Scientist: What surface does this 64-residue minibinder cover? Its target is a pyridoxamine 5'-phosphate oxidase family protein from Propionibacteriaceae.

Target: MAIPRDDFVRYVTDHPLGVVSTHDAERGPEAALLTLAPLPDGDVLFDTQVSSRKAHNLAADPRVALVIGTTEESSIQVEGTAAFPADAAEQRAWAAAYEARFPDSQAADAAFTIVRVHPHWLRHYIVGDTIHEGPVDWA

Starting binder: MSFLDEVLEYAVEKYGMDPDSGALVKLLFKHAAEYYPDVNLDNEEEMKRTAKEVVDEIFKELSK

Predicted complex (target, then binder):
Amino acid sequence: MAIPRDDFVRYVTDHPLGVVSTHDAERGPEAALLTLAPLPDGDVLFDTQVSSRKAHNLAADPRVALVIGTTEESSIQVEGTAAFPADAAEQRAWAAAYEARFPDSQAADAAFTIVRVHPHWLRHYIVGDTIHEGPVDWA
Amino acid sequence: MSFLDEVLEYAVEKYGMDPDSGALVKLLFKHAAEYYPDVNLDNEEEMKRTAKEVVDEIFKELSK
Repeated sequence: MAIPRDDFVRYVTDHPLGVVSTHDAERGPEAALLTLAPLPDGDVLFDTQVSSRKAHNLAADPRVALVIGTTEESSIQVEGTAAFPADAAEQRAWAAAYEARFPDSQAADAAFTIVRVHPHWLRHYIVGDTIHEGPVDWA
Repeated sequence: MSFLDEVLEYAVEKYGMDPDSGALVKLLFKHAAEYYPDVNLDNEEEMKRTAKEVVDEIFKELSK
């Protein structure tokens, strides 16, 4: 069973460093380490340059995996679907939410886009504890 | 090569940091700015050593 939405949001708030994995049809899987900000509904935001490989990869294939947190005691693995803002107003809104967590990011700059990941499967691992995993069922 | 170039290069090489992440790059550079008064820009070895310390510190902090 996936963990509750509020627990997931709290985890991403407290552990903002994560790996994003995307896929290119020719190069295969690609991954990089960056910062994540959660939304109250459980979606996860990150910024990236519009010219980045991951922006290109996600435009062609929106499937994304995340590993959130670091190695010491816990992690959350995510399988999700990425979306780009539908228009400039949505980009400003997602950028504002991201900048609330990362005030110096300048995420509204035209060189960057905000990617929104909608989780549909989670695995929460805590060293020495029961694994909580499964489809997201947050209403 | 500038101090900030050394900081960015080391973060990418050691930690797999995404240089296309605007937020993470700016967090890194903000932390690096705290070391500017102490960095001898004419001493390449001191500059590189300080860059490594800055990067290791911020990634340790983000990993807590």

Colleague: It covers strands bearing the target's L17, L33, T35 and D47, along with nearby Y98, F102 and D104. A binder loop hydrogen-bonds to the target backbone, helix 2 begins against target D47, and helix 3 rests on target L17. All structures and outcomes here are computed, with each verdict coming from a model's rating of the interface and none from an experiment.

Scientist: Call the best design so far the reference. What does M17A do in the first round?

Colleague: Binder M17, in the loop, only grazes target L33. Predicted binding is improved, and this becomes the reference. Alanine grazes the same residue, while binder L24 and K26 lose some contacts, so the interface offers no clear explanation.

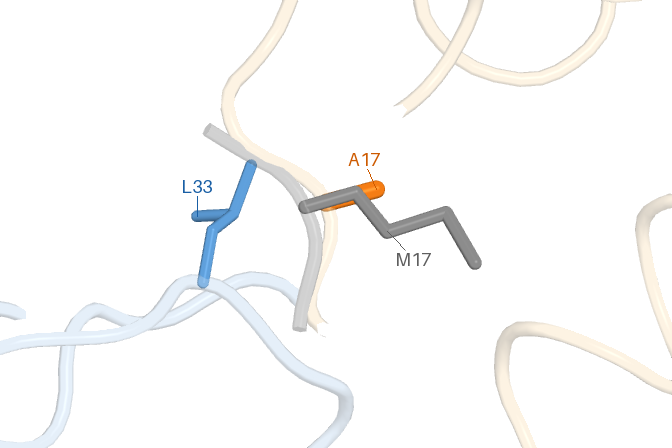
M17A beside target L33, with the old side chain gray, the new one orange and target residues blue. Dashes in these pictures mark polar contacts in a single prediction; the text goes by what most predictions agree on, which may be fewer bonds.

Scientist: What about L24A?

Colleague: Binder L24, in helix 2, lies against target T35. The mutant scores far below the reference, and the model cannot place it reliably. Alanine probably removes nonpolar bulk that seats the helix.

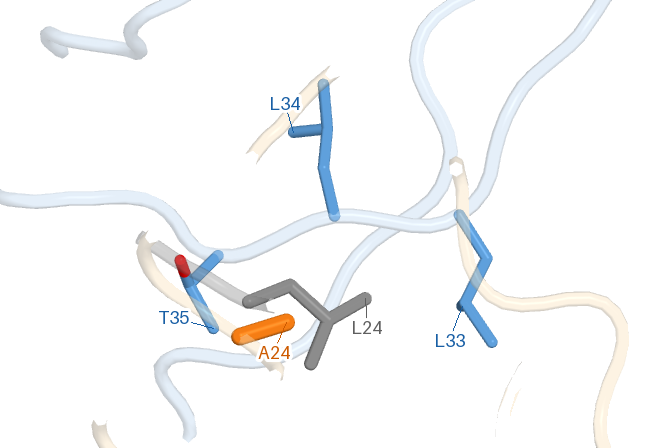
L24A with target L33, L34 and T35.

Scientist: And S21T?

Colleague: This loop serine lightly touches target L34, T35 and D47. Predicted affinity decreases sharply, with no dependable binding arrangement. Threonine keeps the hydroxyl but branches next to the backbone, which may not suit the turn into helix 2.

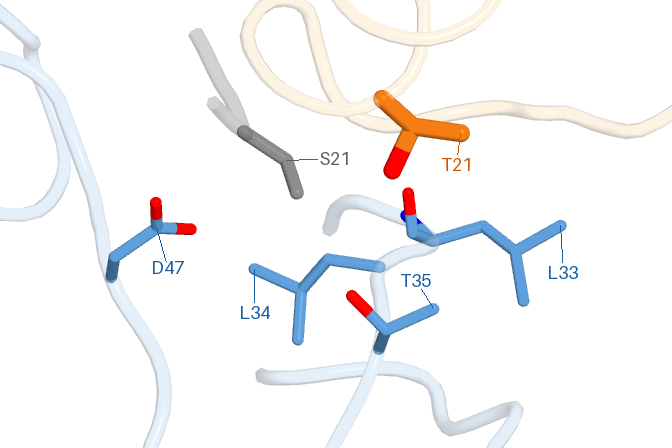
S21T laid onto the earlier pose, with target L33, L34, T35 and D47.

Scientist: How do S21Y, K26F and K30Y fare together?

Colleague: Besides that serine, they replace helix 2 lysines: K26 contacts target D104 and Q106, and K30 forms a salt bridge with D104. The variant is expected to be a much weaker binder, and its placement is uncertain. Crowding or the lost charge pair could be responsible, but no mutation can be singled out.

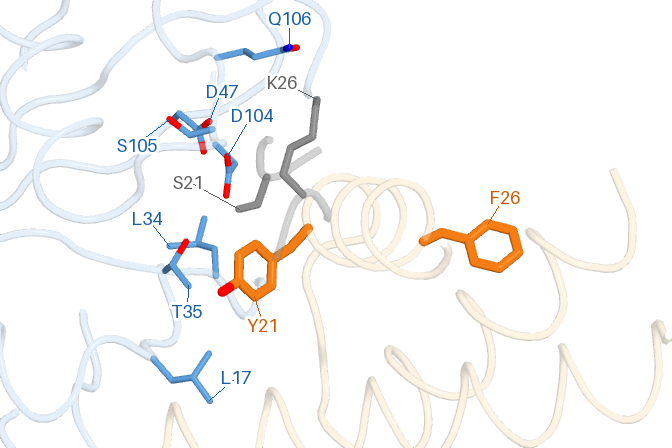
K26F and S21Y laid onto the earlier pose, near target T35, D47, D104 and Q106.

Scientist: What happens with P19N?

Colleague: The loop proline just brushes target Q49. Replacing it is computed to be highly unfavorable. Asparagine keeps that light touch, and binder D20 even gains a salt bridge to target K54, so contacts do not explain the loss. Perhaps proline's rigidity holds the loop in shape.

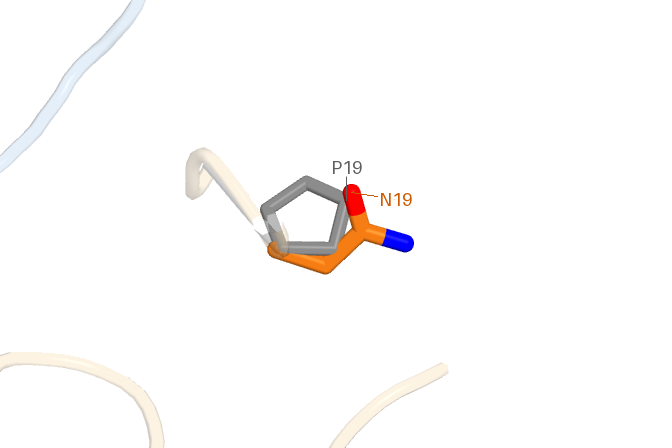
P19N, with no target residue close enough to draw.

Scientist: And Y35N?

Colleague: Binder Y35, in helix 2, has no lasting contact with the target. The mutant scores above the reference and replaces it. Asparagine makes no steady contact either, leaving the gain unexplained.

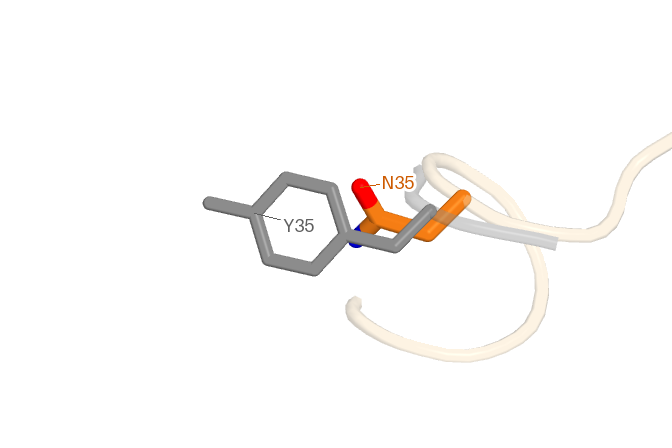
Y35N, with no target residue within drawing range.

Scientist: What does S21H give?

Colleague: The serine still sits loosely by target L34, T35 and D47. Predicted binding is greatly reduced, and no trustworthy pose emerges. Histidine can hydrogen-bond, but its rigid ring may fit this space poorly.

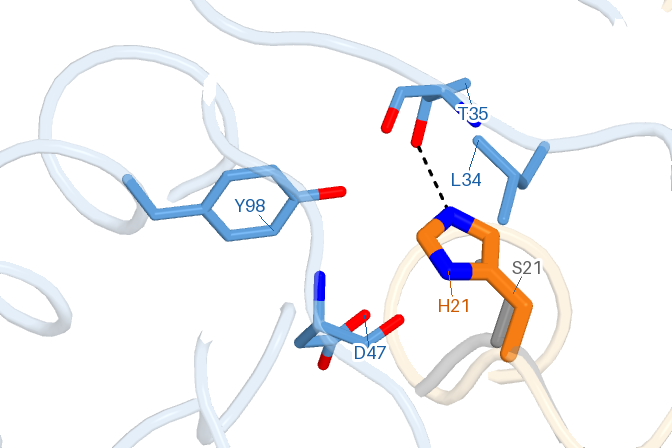
S21H with target L34, T35, D47 and Y98.

Scientist: How about G16Y, A23L and L24F?

Colleague: Binder G16 skims target L33, and L24 meets target T35. Binder A23 nestles against target Y98 and F102 while its backbone hydrogen-bonds to D47. Predicted affinity decreases steeply, and the binder has no convincing placement. Every side chain grows, so crowding is plausible, though its source is unresolved.

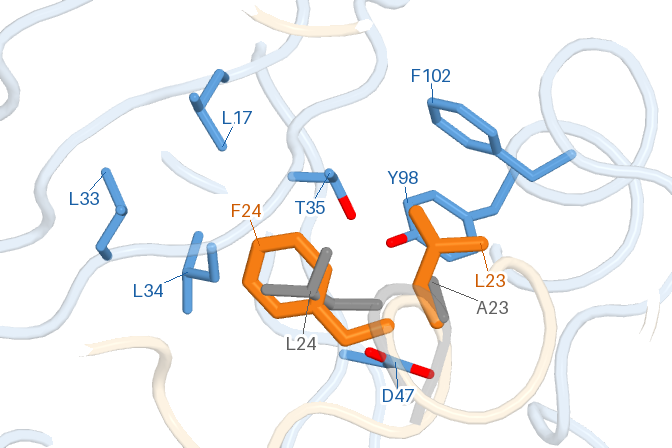
A23L and L24F near target L17, T35, D47, Y98 and F102.

Scientist: And A23G alone?

Colleague: That removes the methyl group lying against target Y98 and F102. Predicted binding is essentially unchanged, so the reference stays. The backbone bond to target D47 survives, but binder positions 23 and 27 lose their aromatic packing. New contacts may compensate: binder S21 meets target L34, and the backbones of binder L24 and K64 bond to target T35 and H15, respectively.

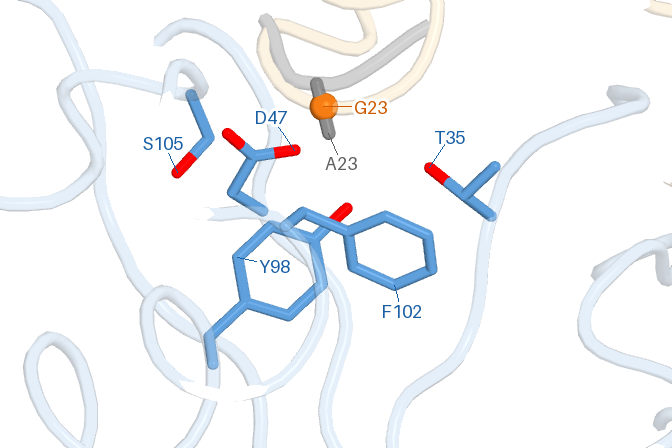
A23G with target T35, D47, Y98, F102 and S105.

Scientist: What comes of H31F, S63N and K64R?

Colleague: Binder H31 has no steady target partner. At the binder's end, S63 grazes target L17 and T71, and K64 grazes target D14, H15 and T71. This round scores below the reference. F31 remains unengaged, N63 adds faint contacts with target G69 and T70, and R64 keeps only T71. Binder G16 gains a backbone bond to target L33. These shifts reveal no clear cause.

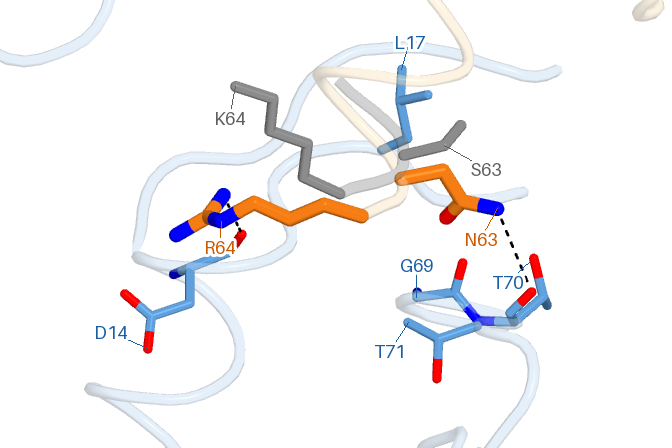
S63N and K64R with target D14, L17, G69, T70 and T71.

Scientist: What about K26G?

Colleague: This helix 2 lysine leans on target D104 and Q106, hydrogen-bonding to the latter. Predicted affinity increases, and the mutation is carried forward. Glycine hardly reaches D104, but binder L62 now meets target T35 in place of binder L24, and the K64 backbone bonds to target H15. Removing the long side chain may let the binder settle differently.

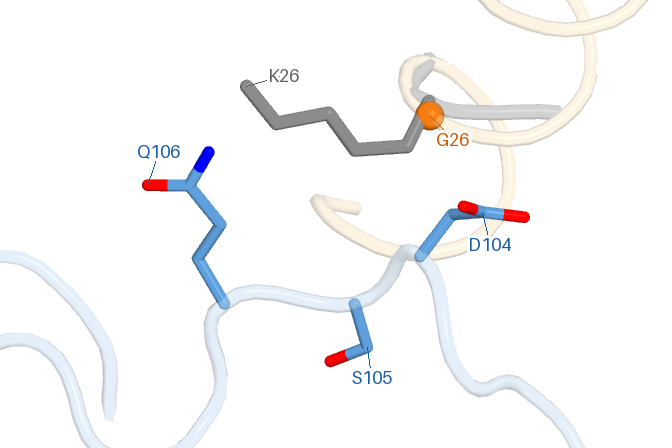
K26G with target D104, S105 and Q106.

Scientist: And S21N, A23G and F59I together?

Colleague: Binder S21 has only its light contacts, A23 bonds to target D47 and rests on Y98, F102 and S105, and binder F59 in helix 3 covers target L17. The combination is expected to be a stronger binder and becomes the reference.

N21 fits against target L34 and hydrogen-bonds to the backbones and side chains of T35 and D47, as well as to Y98. G23 keeps the D47 bond, and I59 still covers L17. Binder G16 gains a backbone bond to target L33, and binder L24 engages target L17 and T35. Binder D20 loses a salt bridge to target K54, and binder L62 leaves T35. Asparagine's amide both donates and accepts hydrogen bonds, which plausibly suits this polar spot, but the gain belongs to the set.

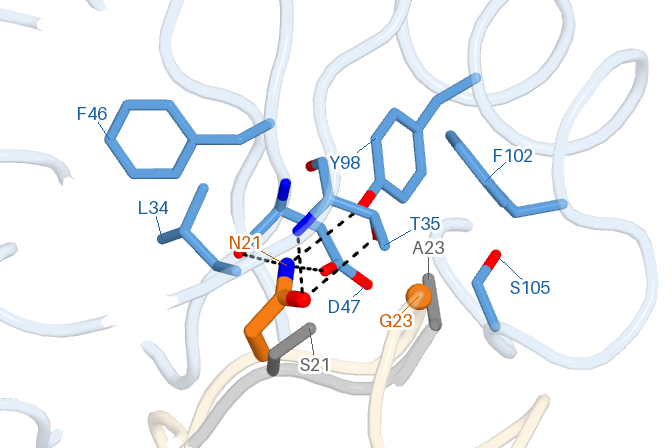
A23G and S21N near target L34, T35, D47, Y98 and F102.

Scientist: What does N21L do?

Colleague: It replaces the amide bonded to target T35, D47 and Y98. Predicted binding is reduced by a wide margin. Leucine retains just a glancing contact with D47. Since it is roughly asparagine's size, the result suggests that the polar network matters, and that filling the space is insufficient.

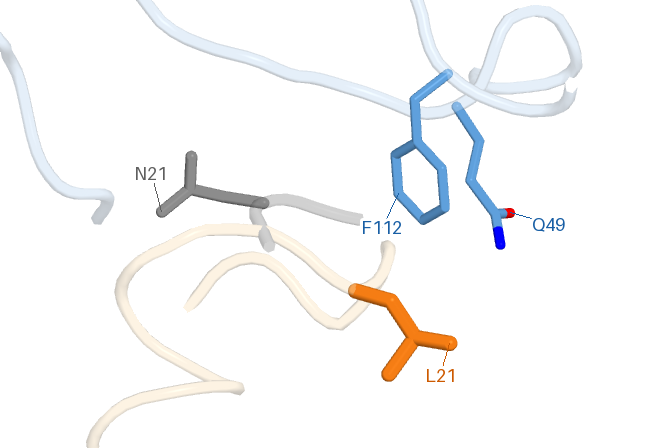
N21L with the old binder laid onto the new pose, beside target Q49 and F112.

Scientist: And S63N by itself?

Colleague: Binder S63, in helix 3, now hydrogen-bonds to target T70. The mutant scores about level with the reference and is not kept. Asparagine preserves that bond, while binder K64 loses its bond to target H15. Either small polar residue seems adequate.

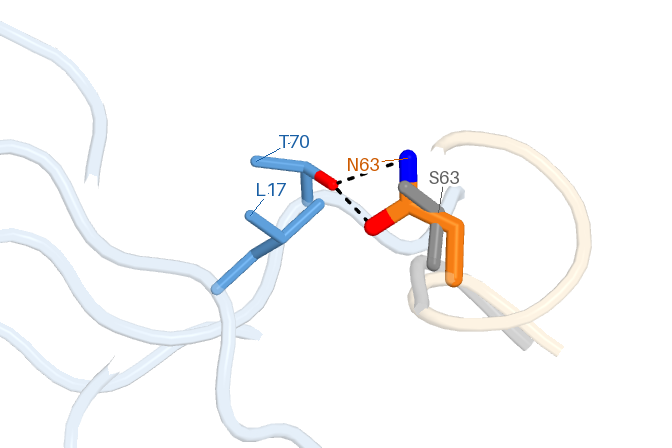
S63N with target L17 and T70.

Scientist: How do G22Q, G23Y and L24F fare?

Colleague: Both glycines offer their backbones to target D47, while binder L24 contacts target L17 and T35. The change is computed to be strongly unfavorable. Q22 reaches target Q49, F112 and the stretch from A107 to D109, and Y23 makes broad contacts, including a hydrogen bond to target E99. However, binder N21 loses its bond to the D47 backbone, F24 keeps only its packing against T35, and binder L27 and K64 lose contacts. The added bulk probably disturbs the existing fit, though the individual effects cannot be separated.

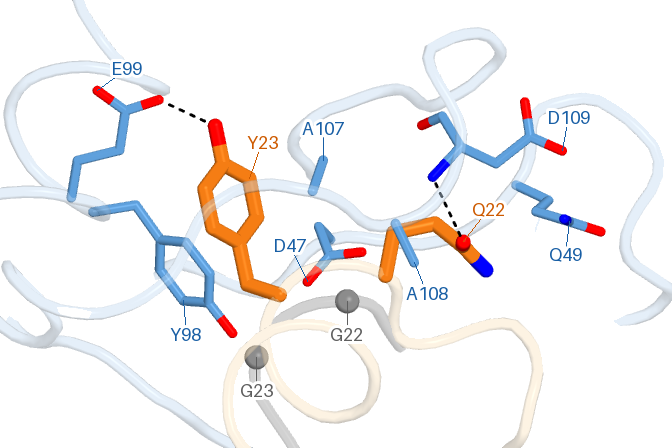
G23Y and G22Q near target D47, Q49, Y98, E99 and A108.

Scientist: What about L4E?

Colleague: Binder L4, in helix 1, makes no persistent target contact. Predicted affinity is about the same, and the reference stands. Glutamate does not engage the target either, which likely explains the indifference.

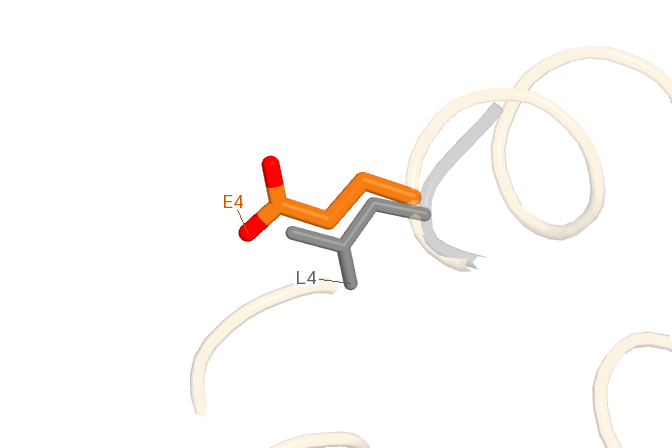
L4E, with no target residue near enough to show.

Scientist: Which design is best overall?

Colleague: The one carrying M17A, S21N, A23G, K26G, Y35N and F59I. It scores far above the start, and its interface is predicted with confidence.

Final binder: MSFLDEVLEYAVEKYGADPDNGGLVGLLFKHAAENYPDVNLDNEEEMKRTAKEVVDEIIKELSK

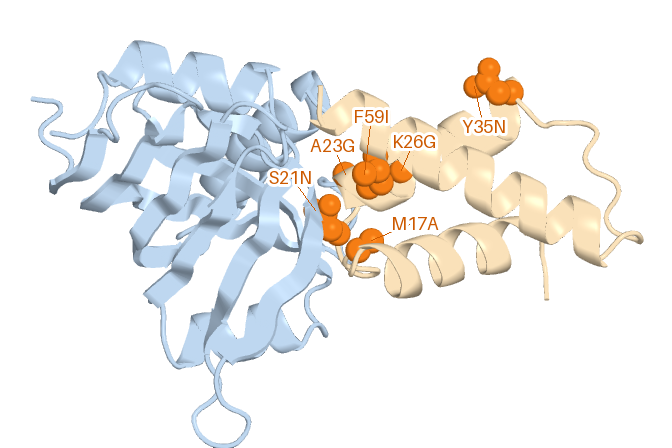
The whole final complex, with the target pale blue, the binder pale orange and side chains that differ from the start as orange spheres.

Scientist: So what does this target want from a binder?

Colleague: The predictions favor a close backbone fit through the loop and the start of helix 2. Binder G16 and D18 pair with the backbone of target L33, and binder D20 with that of target Q49. Proline is preferred to asparagine at 19, asparagine at 21 links target T35, D47 and Y98, and small residues at 22 and 23 present their backbones to D47.

Around that center, the favored design has nonpolar L24, I59 and L62 on target L17, and L27 on target F102. Binder D18 and K30 pair with the opposite charges of target K54 and D104, and a small polar residue at 63 meets target T70, although several of these positions are never varied alone. Alanine at 17, glycine at 26 and asparagine at 35 are also favored, for less evident reasons.

The predictions argue against threonine, histidine or leucine at 21, trimming L24 to alanine, and loading the start of helix 2 with bulky side chains, even when they add contacts.